User: The target is small ribosomal subunit protein bS18, from Bacteria candidate phyla.

Target sequence: MKKKKDQKKRQIRIKKPEFCALCLEGYQKDVDYKDVLILSRFLTKRGKISSRSRSGLCAKHQRNLTNAIKLARFMALIPYIVQ

Starting minibinder: SAQELIRMLQEMVDEGVDSQEGIETLAALTILLMRNVRSRRDKRQIKRIMEDIIRKYPNTPPQLVERMREYIAIVDNQ

Here is the predicted structure of the unmutated complex.
């Protein structure tokens, strides 16, 4: 049956800014997990990663942001290597 | 700027994080900022944020609490 197609059609129309904020700022590289300022910009007040519709990021930057936050959590657990 | 980041992290602690994912992210970013700042003033301010996190969020994962306590001790000994 076609009930699953209703779900695919539900929100094809995404409410998002016209342009990705990081693209507009010329941010071409991957989001670095050490760029705490960038990571914090795209967190909700509850500390969750903002959804793409809320963040307005392109798919690439949203994916990079999510991965950078996950890496940040992992790196915070690892003992700091003093060089 | 480290002061801008410190302010943002303090605001997150004060506003209240109400999810486990949020607590983990807040603690992780605070730890990473401590590793990146150089000034004693900034380190002391981040230490106070760490203390606030430990006190306010008892569900913070123990490994992150242990990391923060290590940095608190380092700052206290400087």
């Amino acid at each position: 049956m076609k009930k699953k197609k209703d779900q695919k059609k539900r929100q094809i129309r995404i409410k998002k800014p016209e342009f990705c904020a990081l693209c507009l700022e010329g941010y071409q590289k991957d989001v670095d997990y050490k760029d705490v300022l960038i990571l914090s910009r795209f967190l909700t007040k509850r500390g969750k990663i903002s959804s793409r519709s809320r963040s307005g990021l392109c798919a690439k930057h949203q994916r990079n942001l999510t991965n950078a936050i996950k890496l940040a959590r992992f790196m915070a657990l690892i003992p700091y290597i003093v060089q | 700027s480290a002061q801008e980041l410190i302010r943002m992290l303090q605001e997150m602690v004060d506003e209240g994080v109400d999810s486990q994912e949020g607590i983990e992210t807040l603690a992780a970013l605070t730890i990473l900022l401590m590793r990146n700042v150089r000034s004693r003033r900034d380190k002391r301010q981040i230490k106070r944020i760490m203390e606030d996190i430990i006190r306010k969020y008892p569900n913070t994962p123990p490994q992150l609490v242990e990391r923060m306590r290590e940095y608190i001790a380092i700052v206290d000994n400087q």

Advisor: All structures here are computed, and the effect of each replacement is inferred from those predictions rather than measured.

User: If D18N is made in the starting binder, is the predicted binding stronger or weaker?

Advisor: Much weaker, so the starting design remains the baseline. D18, in a binder loop, forms a salt bridge with target R46, and the variant has no reliable docked structure. Asparagine is similar in size but neutral, which suggests that the charge matters.

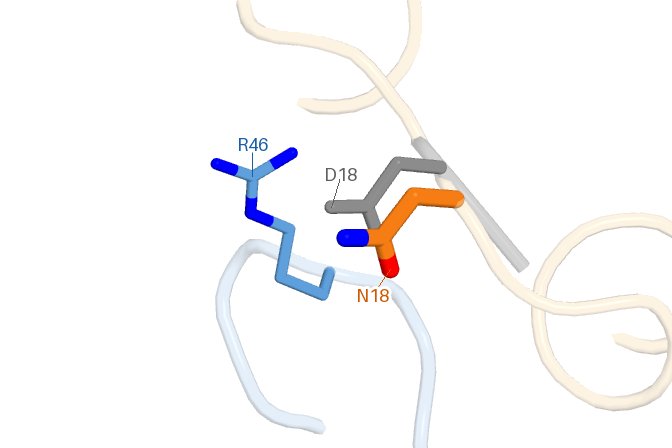
D18N beside target R46, with the old side chain gray, the new one orange and target residues blue. In every panel, a dashed line is a polar contact in that particular model; the text goes by what most predictions agree on, which may be fewer bonds.

User: Is the target expected to be bound less tightly after L5Y and E15M?

Advisor: Yes, far less tightly. In the binder's first helix, L5 rests on target V36 and L37, while E15 pairs with target K45. The variant cannot be placed with confidence. Tyrosine's bulk or methionine's lack of charge could be responsible.

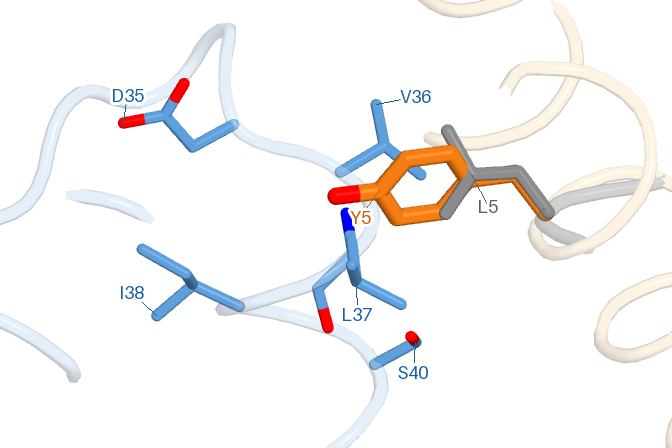
L5Y overlaid on the baseline pose, near target V36, L37 and S40.

User: Predicted gain, loss or no change from M8I with Y71H?

Advisor: Gain, and this becomes the baseline. In the first helix, I8 only grazes target S40, which methionine packed against. In the fourth, H71 settles against target Y80, which tyrosine hardly reached. The smaller ring may fit better, though neither replacement is tested alone.

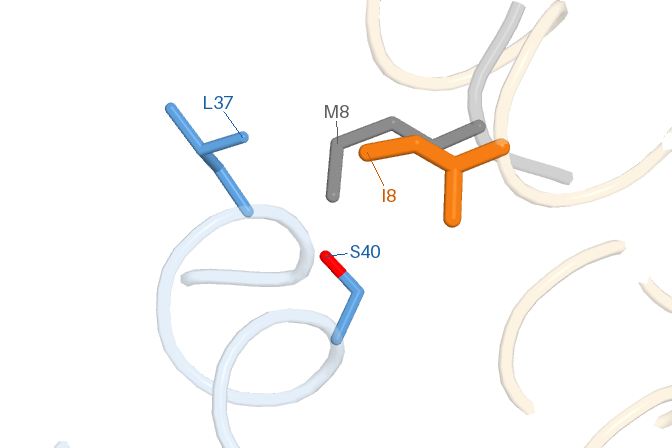
M8I with target L37 and S40.

User: Would you expect L5A to make a stronger or weaker binder?

Advisor: Much stronger in the prediction, so it joins the baseline. Alanine gives up target V36 but keeps L37. Meanwhile, binder I8 and L29 gain packing on target S40, and binder M12 on target L43. A small side chain here probably lets the helices sit closer to the target.

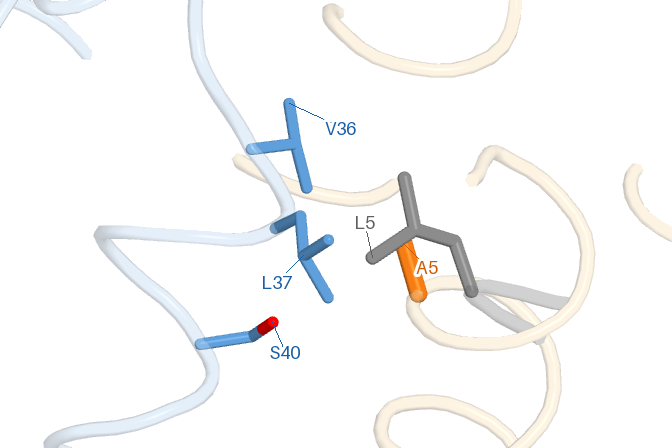
L5A with target V36, L37 and S40.

User: Does modelled binding loosen with E70M?

Advisor: Yes, considerably. Neither residue at this fourth-helix position makes lasting contact with the target. Yet binder L32 loses target A76, and binder Q63 loses its packing and backbone hydrogen bond with target L77. The effect looks indirect, and the contacts do not reveal its cause.

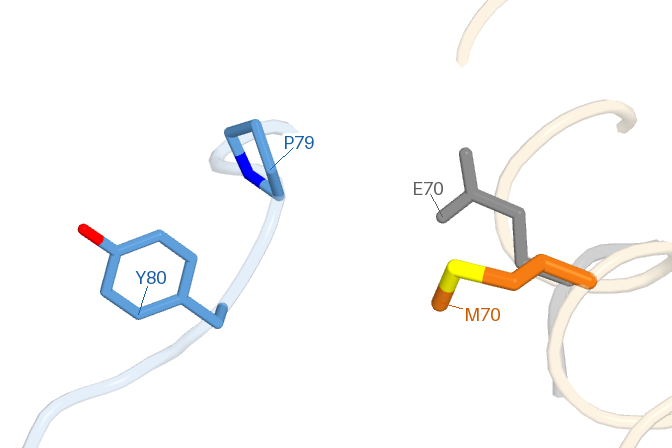
E70M with target P79 and Y80.

User: Do L29S, R35V and L64I predict a gain, a loss or no change?

Advisor: A large loss, with no dependable pose. In the second helix, L29 packs against target L39 and S40, while R35 hydrogen-bonds to the backbone of target M75 and I78 and leans on Y80. Binder L64 covers target A76 and L77. Serine removes hydrophobic bulk, valine cannot make arginine's side-chain bonds, and isoleucine changes the shape, so any could contribute.

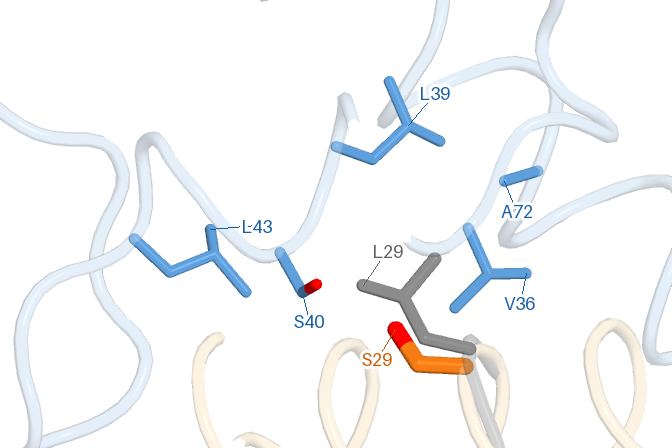
L29S overlaid on the baseline pose, near target L39, S40 and L43.

User: With M12I, N36Q and Q63L, is the binder predicted to be stronger or weaker?

Advisor: Stronger, and all three enter the baseline. I12 keeps methionine's contacts with target L43 and K45 and adds G47. Q36 preserves the hydrogen bond to the backbone of target K34. L63 gives up a backbone bond to target L77 but still packs there, leucine against leucine. Better nonpolar packing is plausible, although the credit cannot be divided.

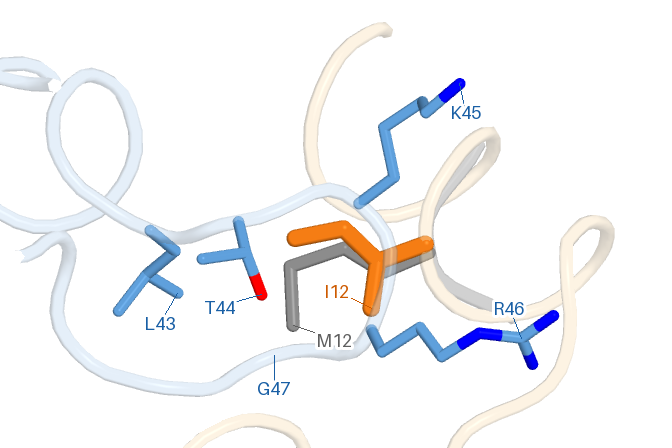
M12I with target L43, K45 and G47.

User: Should we expect looser binding after Q36R and R67F?

Advisor: Yes, far looser in the model. R36 retains the backbone bond to target K34 but brings a positive charge near that lysine. In the fourth helix, F67 adds target A76 to its contacts with L77 and P79, but loses arginine's bond to the L77 backbone. Binder R35 also leaves target Y80. Repulsion and the missing bond may outweigh the added packing.

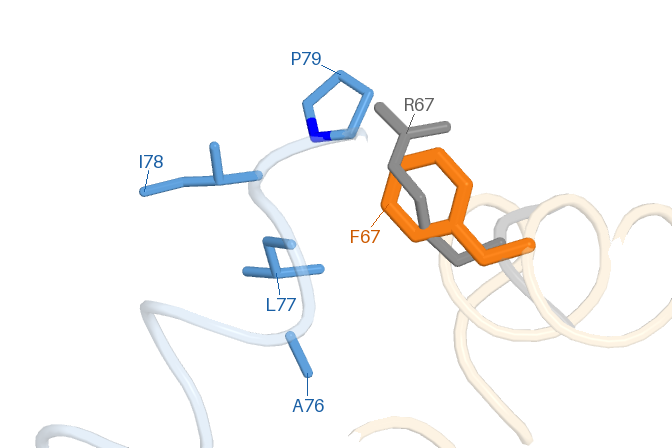
R67F with target A76, L77 and P79.

User: What is the forecast for I12G, L29A and Q36I: gain, loss or no change?

Advisor: A large loss, with no convincing placement. Glycine removes the side chain lying along target L43, K45 and G47 and may destabilize the first helix. Alanine shortens the reach toward target L39 and S40, and isoleucine's side chain cannot hydrogen-bond to target K34. Their separate effects are unknown.

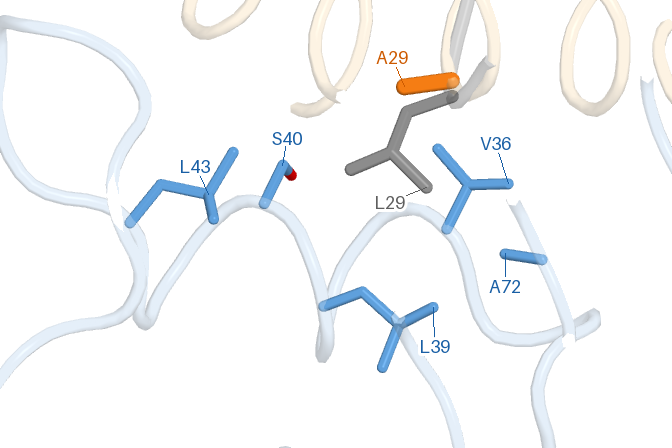
L29A overlaid on the baseline pose, near target L39, S40 and L43.

User: Would S19R, T25Y and R67W give stronger or weaker predicted binding?

Advisor: Much weaker, and the docking becomes uncertain. Binder S19 sits in a loop just within reach of target K48, where arginine could be repelled. Binder T25 fits against target L43 and hydrogen-bonds to R73, a spot tyrosine may overcrowd. W67 replaces the arginine that bonds to the target L77 backbone. Each is a possible cause.

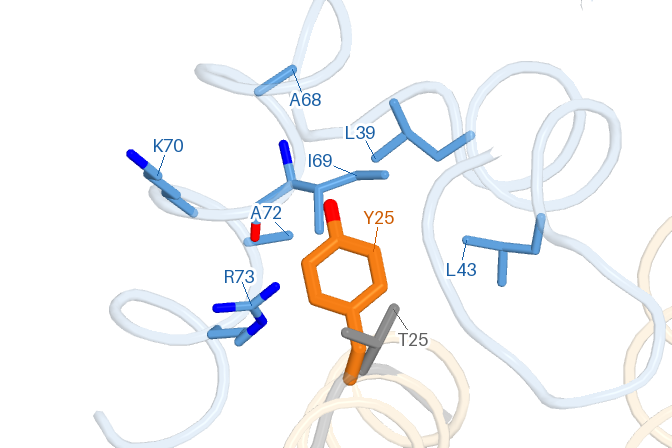
T25Y overlaid on the baseline pose, near target L43, I69 and R73.

User: Is the computed hold on the target weaker after A5F and V17W?

Advisor: Yes, much weaker. F5 touches target V36 and S40 as well as L37, and W17 shifts the binder loop's contact from target R46 to G47. Binder Q36 gains packing on target K34, but I8 loses target S40, and I12 loses target L43 and G47. Bulk may prop the first helix away, consistent with alanine's advantage at position 5, though W17 could share the blame.

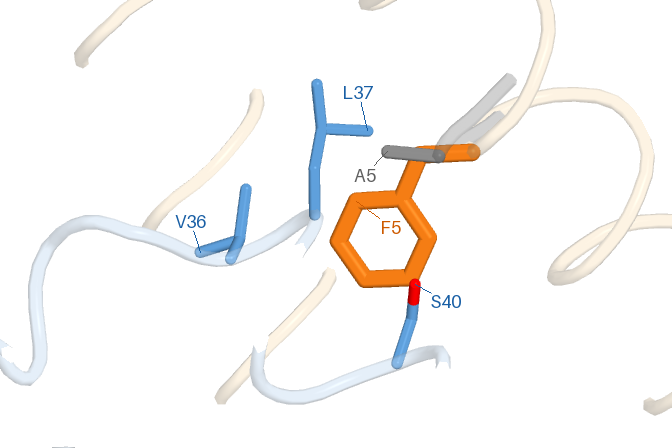
A5F with target V36, L37 and S40.

User: Gain, loss or no change in the prediction for V17Q with I74W?

Advisor: A large loss. Q17 trades packing on target R46 for a hydrogen bond to the G47 backbone. In the fourth helix, I74 brushes target V82, whereas tryptophan finds no stable contact. Binder I12 also loses target G47, and H71 loses target Y80. The new bond apparently cannot offset the lost packing.

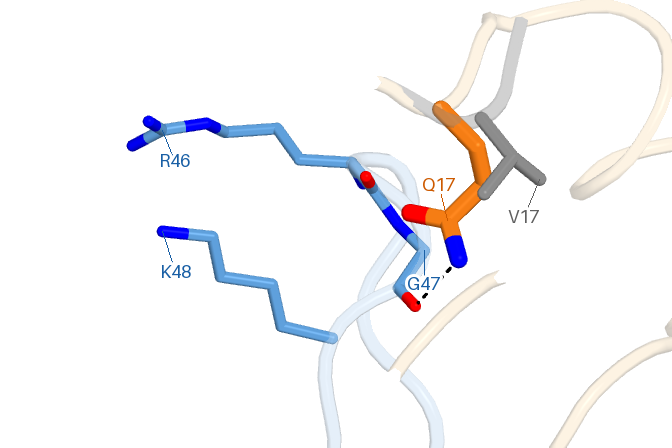
V17Q with target R46, G47 and K48.

User: Do I8H, L32I and L64E make the modelled binder stronger or weaker?

Advisor: Much weaker. H8 adds contact with target L37 and a hydrogen bond to S40. I32 exchanges target A72 for V36, and E64 loses target A76 while placing a charge against nonpolar L77. Elsewhere, binder E24 gains a salt bridge to target R73 and L26 reaches target L43, but I12 and E15 lose target K45, and I12 also loses G47. This suggests a less favorable seating, with no single cause isolated.

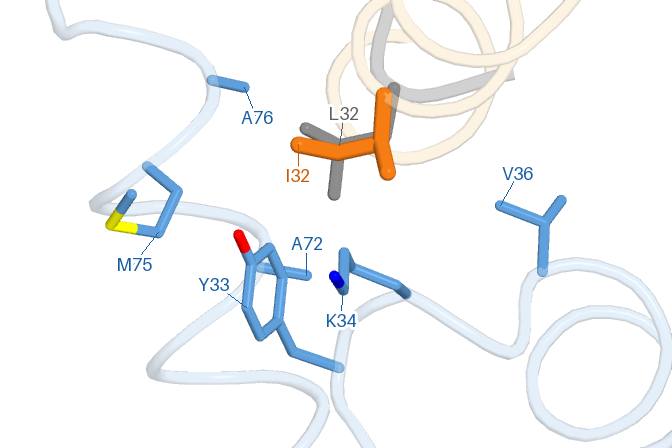
L32I with target Y33, V36, A72, M75 and A76.

User: Is the target predicted to be held less tightly with A28P?

Advisor: Yes, far less tightly, with no trustworthy pose. A28 lies within the binder's second helix, against target R73. Proline lacks the backbone hydrogen needed for helical bonding and probably distorts this central helix.

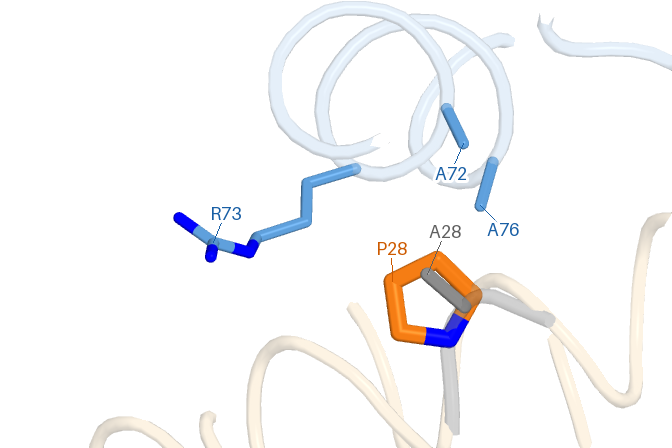
A28P overlaid on the baseline pose, near target A72, R73 and A76.

User: Is L9I a computed gain, a loss or no change?

Advisor: A large loss. This first-helix leucine only skims target S40, and isoleucine skims both V36 and S40. Binder I12 loses target G47. Branching near the backbone might disturb the helix, but these small contact changes do not explain so large a drop.

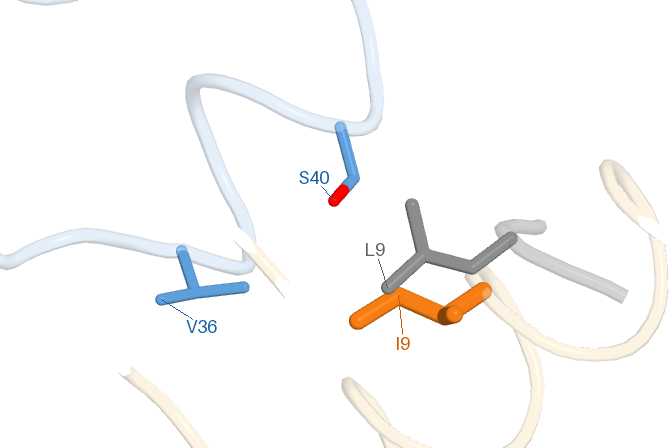
L9I with target V36 and S40.

User: Would you call the L29I variant a stronger or weaker binder in the prediction?

Advisor: Weaker. Isoleucine keeps target L39 and S40 and adds L43, but binder I12 loses target G47 and D18 loses its salt bridge to target R46. Leucine's shape seems to position the neighboring contacts better.

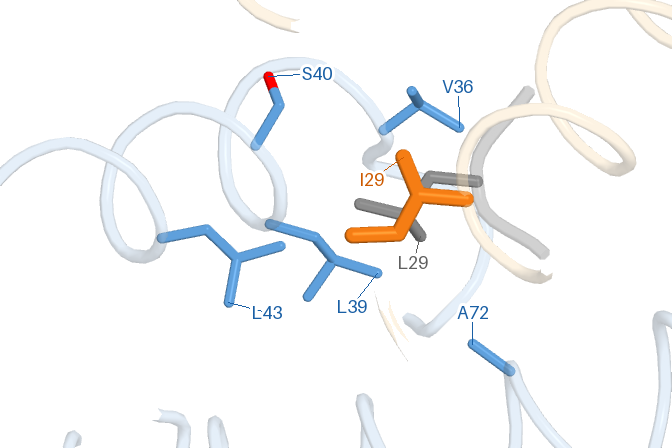
L29I with target L39, S40 and L43.

User: Does predicted binding slacken after S1F, E24D and R35M?

Advisor: Yes, greatly, and no reliable complex emerges. Binder S1 and E24 make only glancing contact with target L37 and R73, respectively. Binder R35 hydrogen-bonds to the backbone of target M75, A76 and I78 and packs on Y80. Methionine cannot replace those bonds, making it the likeliest cause, though it is not tested alone.

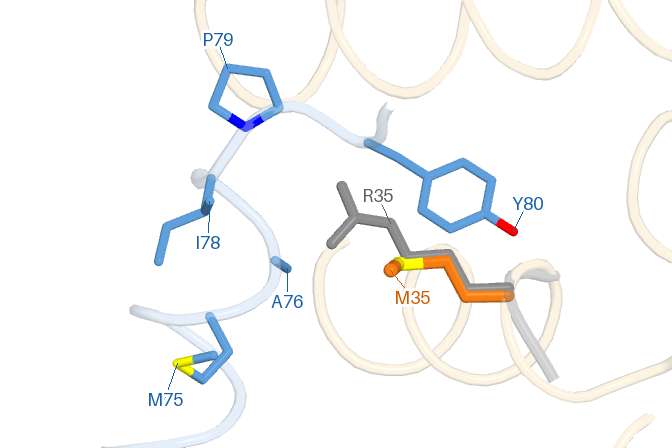
R35M overlaid on the baseline pose, near target M75, A76, I78 and Y80.

User: Which design comes out best, and what does this target want?

Advisor: The best carries L5A, M8I, M12I, N36Q, Q63L and Y71H. It has a confidently modelled interface and is predicted to bind far better than the start.

Final sequence: SAQEAIRILQEIVDEGVDSQEGIETLAALTILLMRQVRSRRDKRQIKRIMEDIIRKYPNTPPLLVERMREHIAIVDNQ

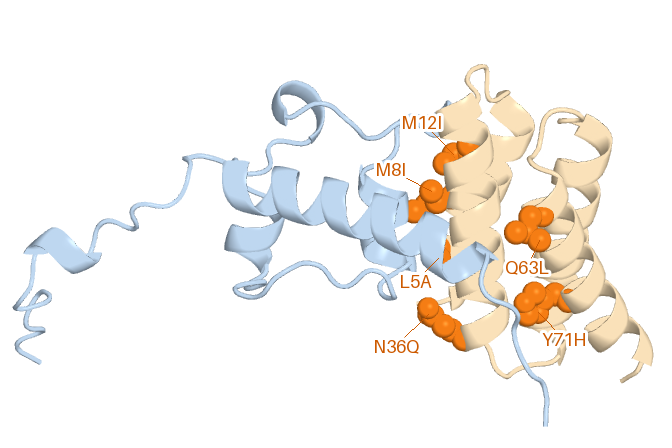
The final complex, with the target pale blue, the binder pale orange and side chains that differ from the start as orange spheres.

The predictions favor a small residue at binder position 5, against target L37, with I8 and I12 following the target surface from S40 to G47. They favor aliphatic packing from binder L29 on target L39 and S40, L32 on target Y33, A72, M75 and A76, and L63 and L64 on target L77. Binder V17 rests on target R46, and H71 on target Y80.

Around that packing, the favored design pairs binder D18 and E21 with target R46 and R73, and compact T25 also bonds to R73. Binder R35 and R67 donate hydrogen bonds to the target backbone between M75 and I78, as neutral Q36 does at K34. Many of these preferences rest on combined replacements or on contacts alone.

The single replacements argue most clearly against neutralizing binder D18, putting proline at 28, swapping leucine for isoleucine at 9 or 29, and putting methionine at 70. The combined variants also caution against aromatic bulk at 5, 17 or 25, positive charge beside target lysines, and trading away the arginines that bond to the target backbone.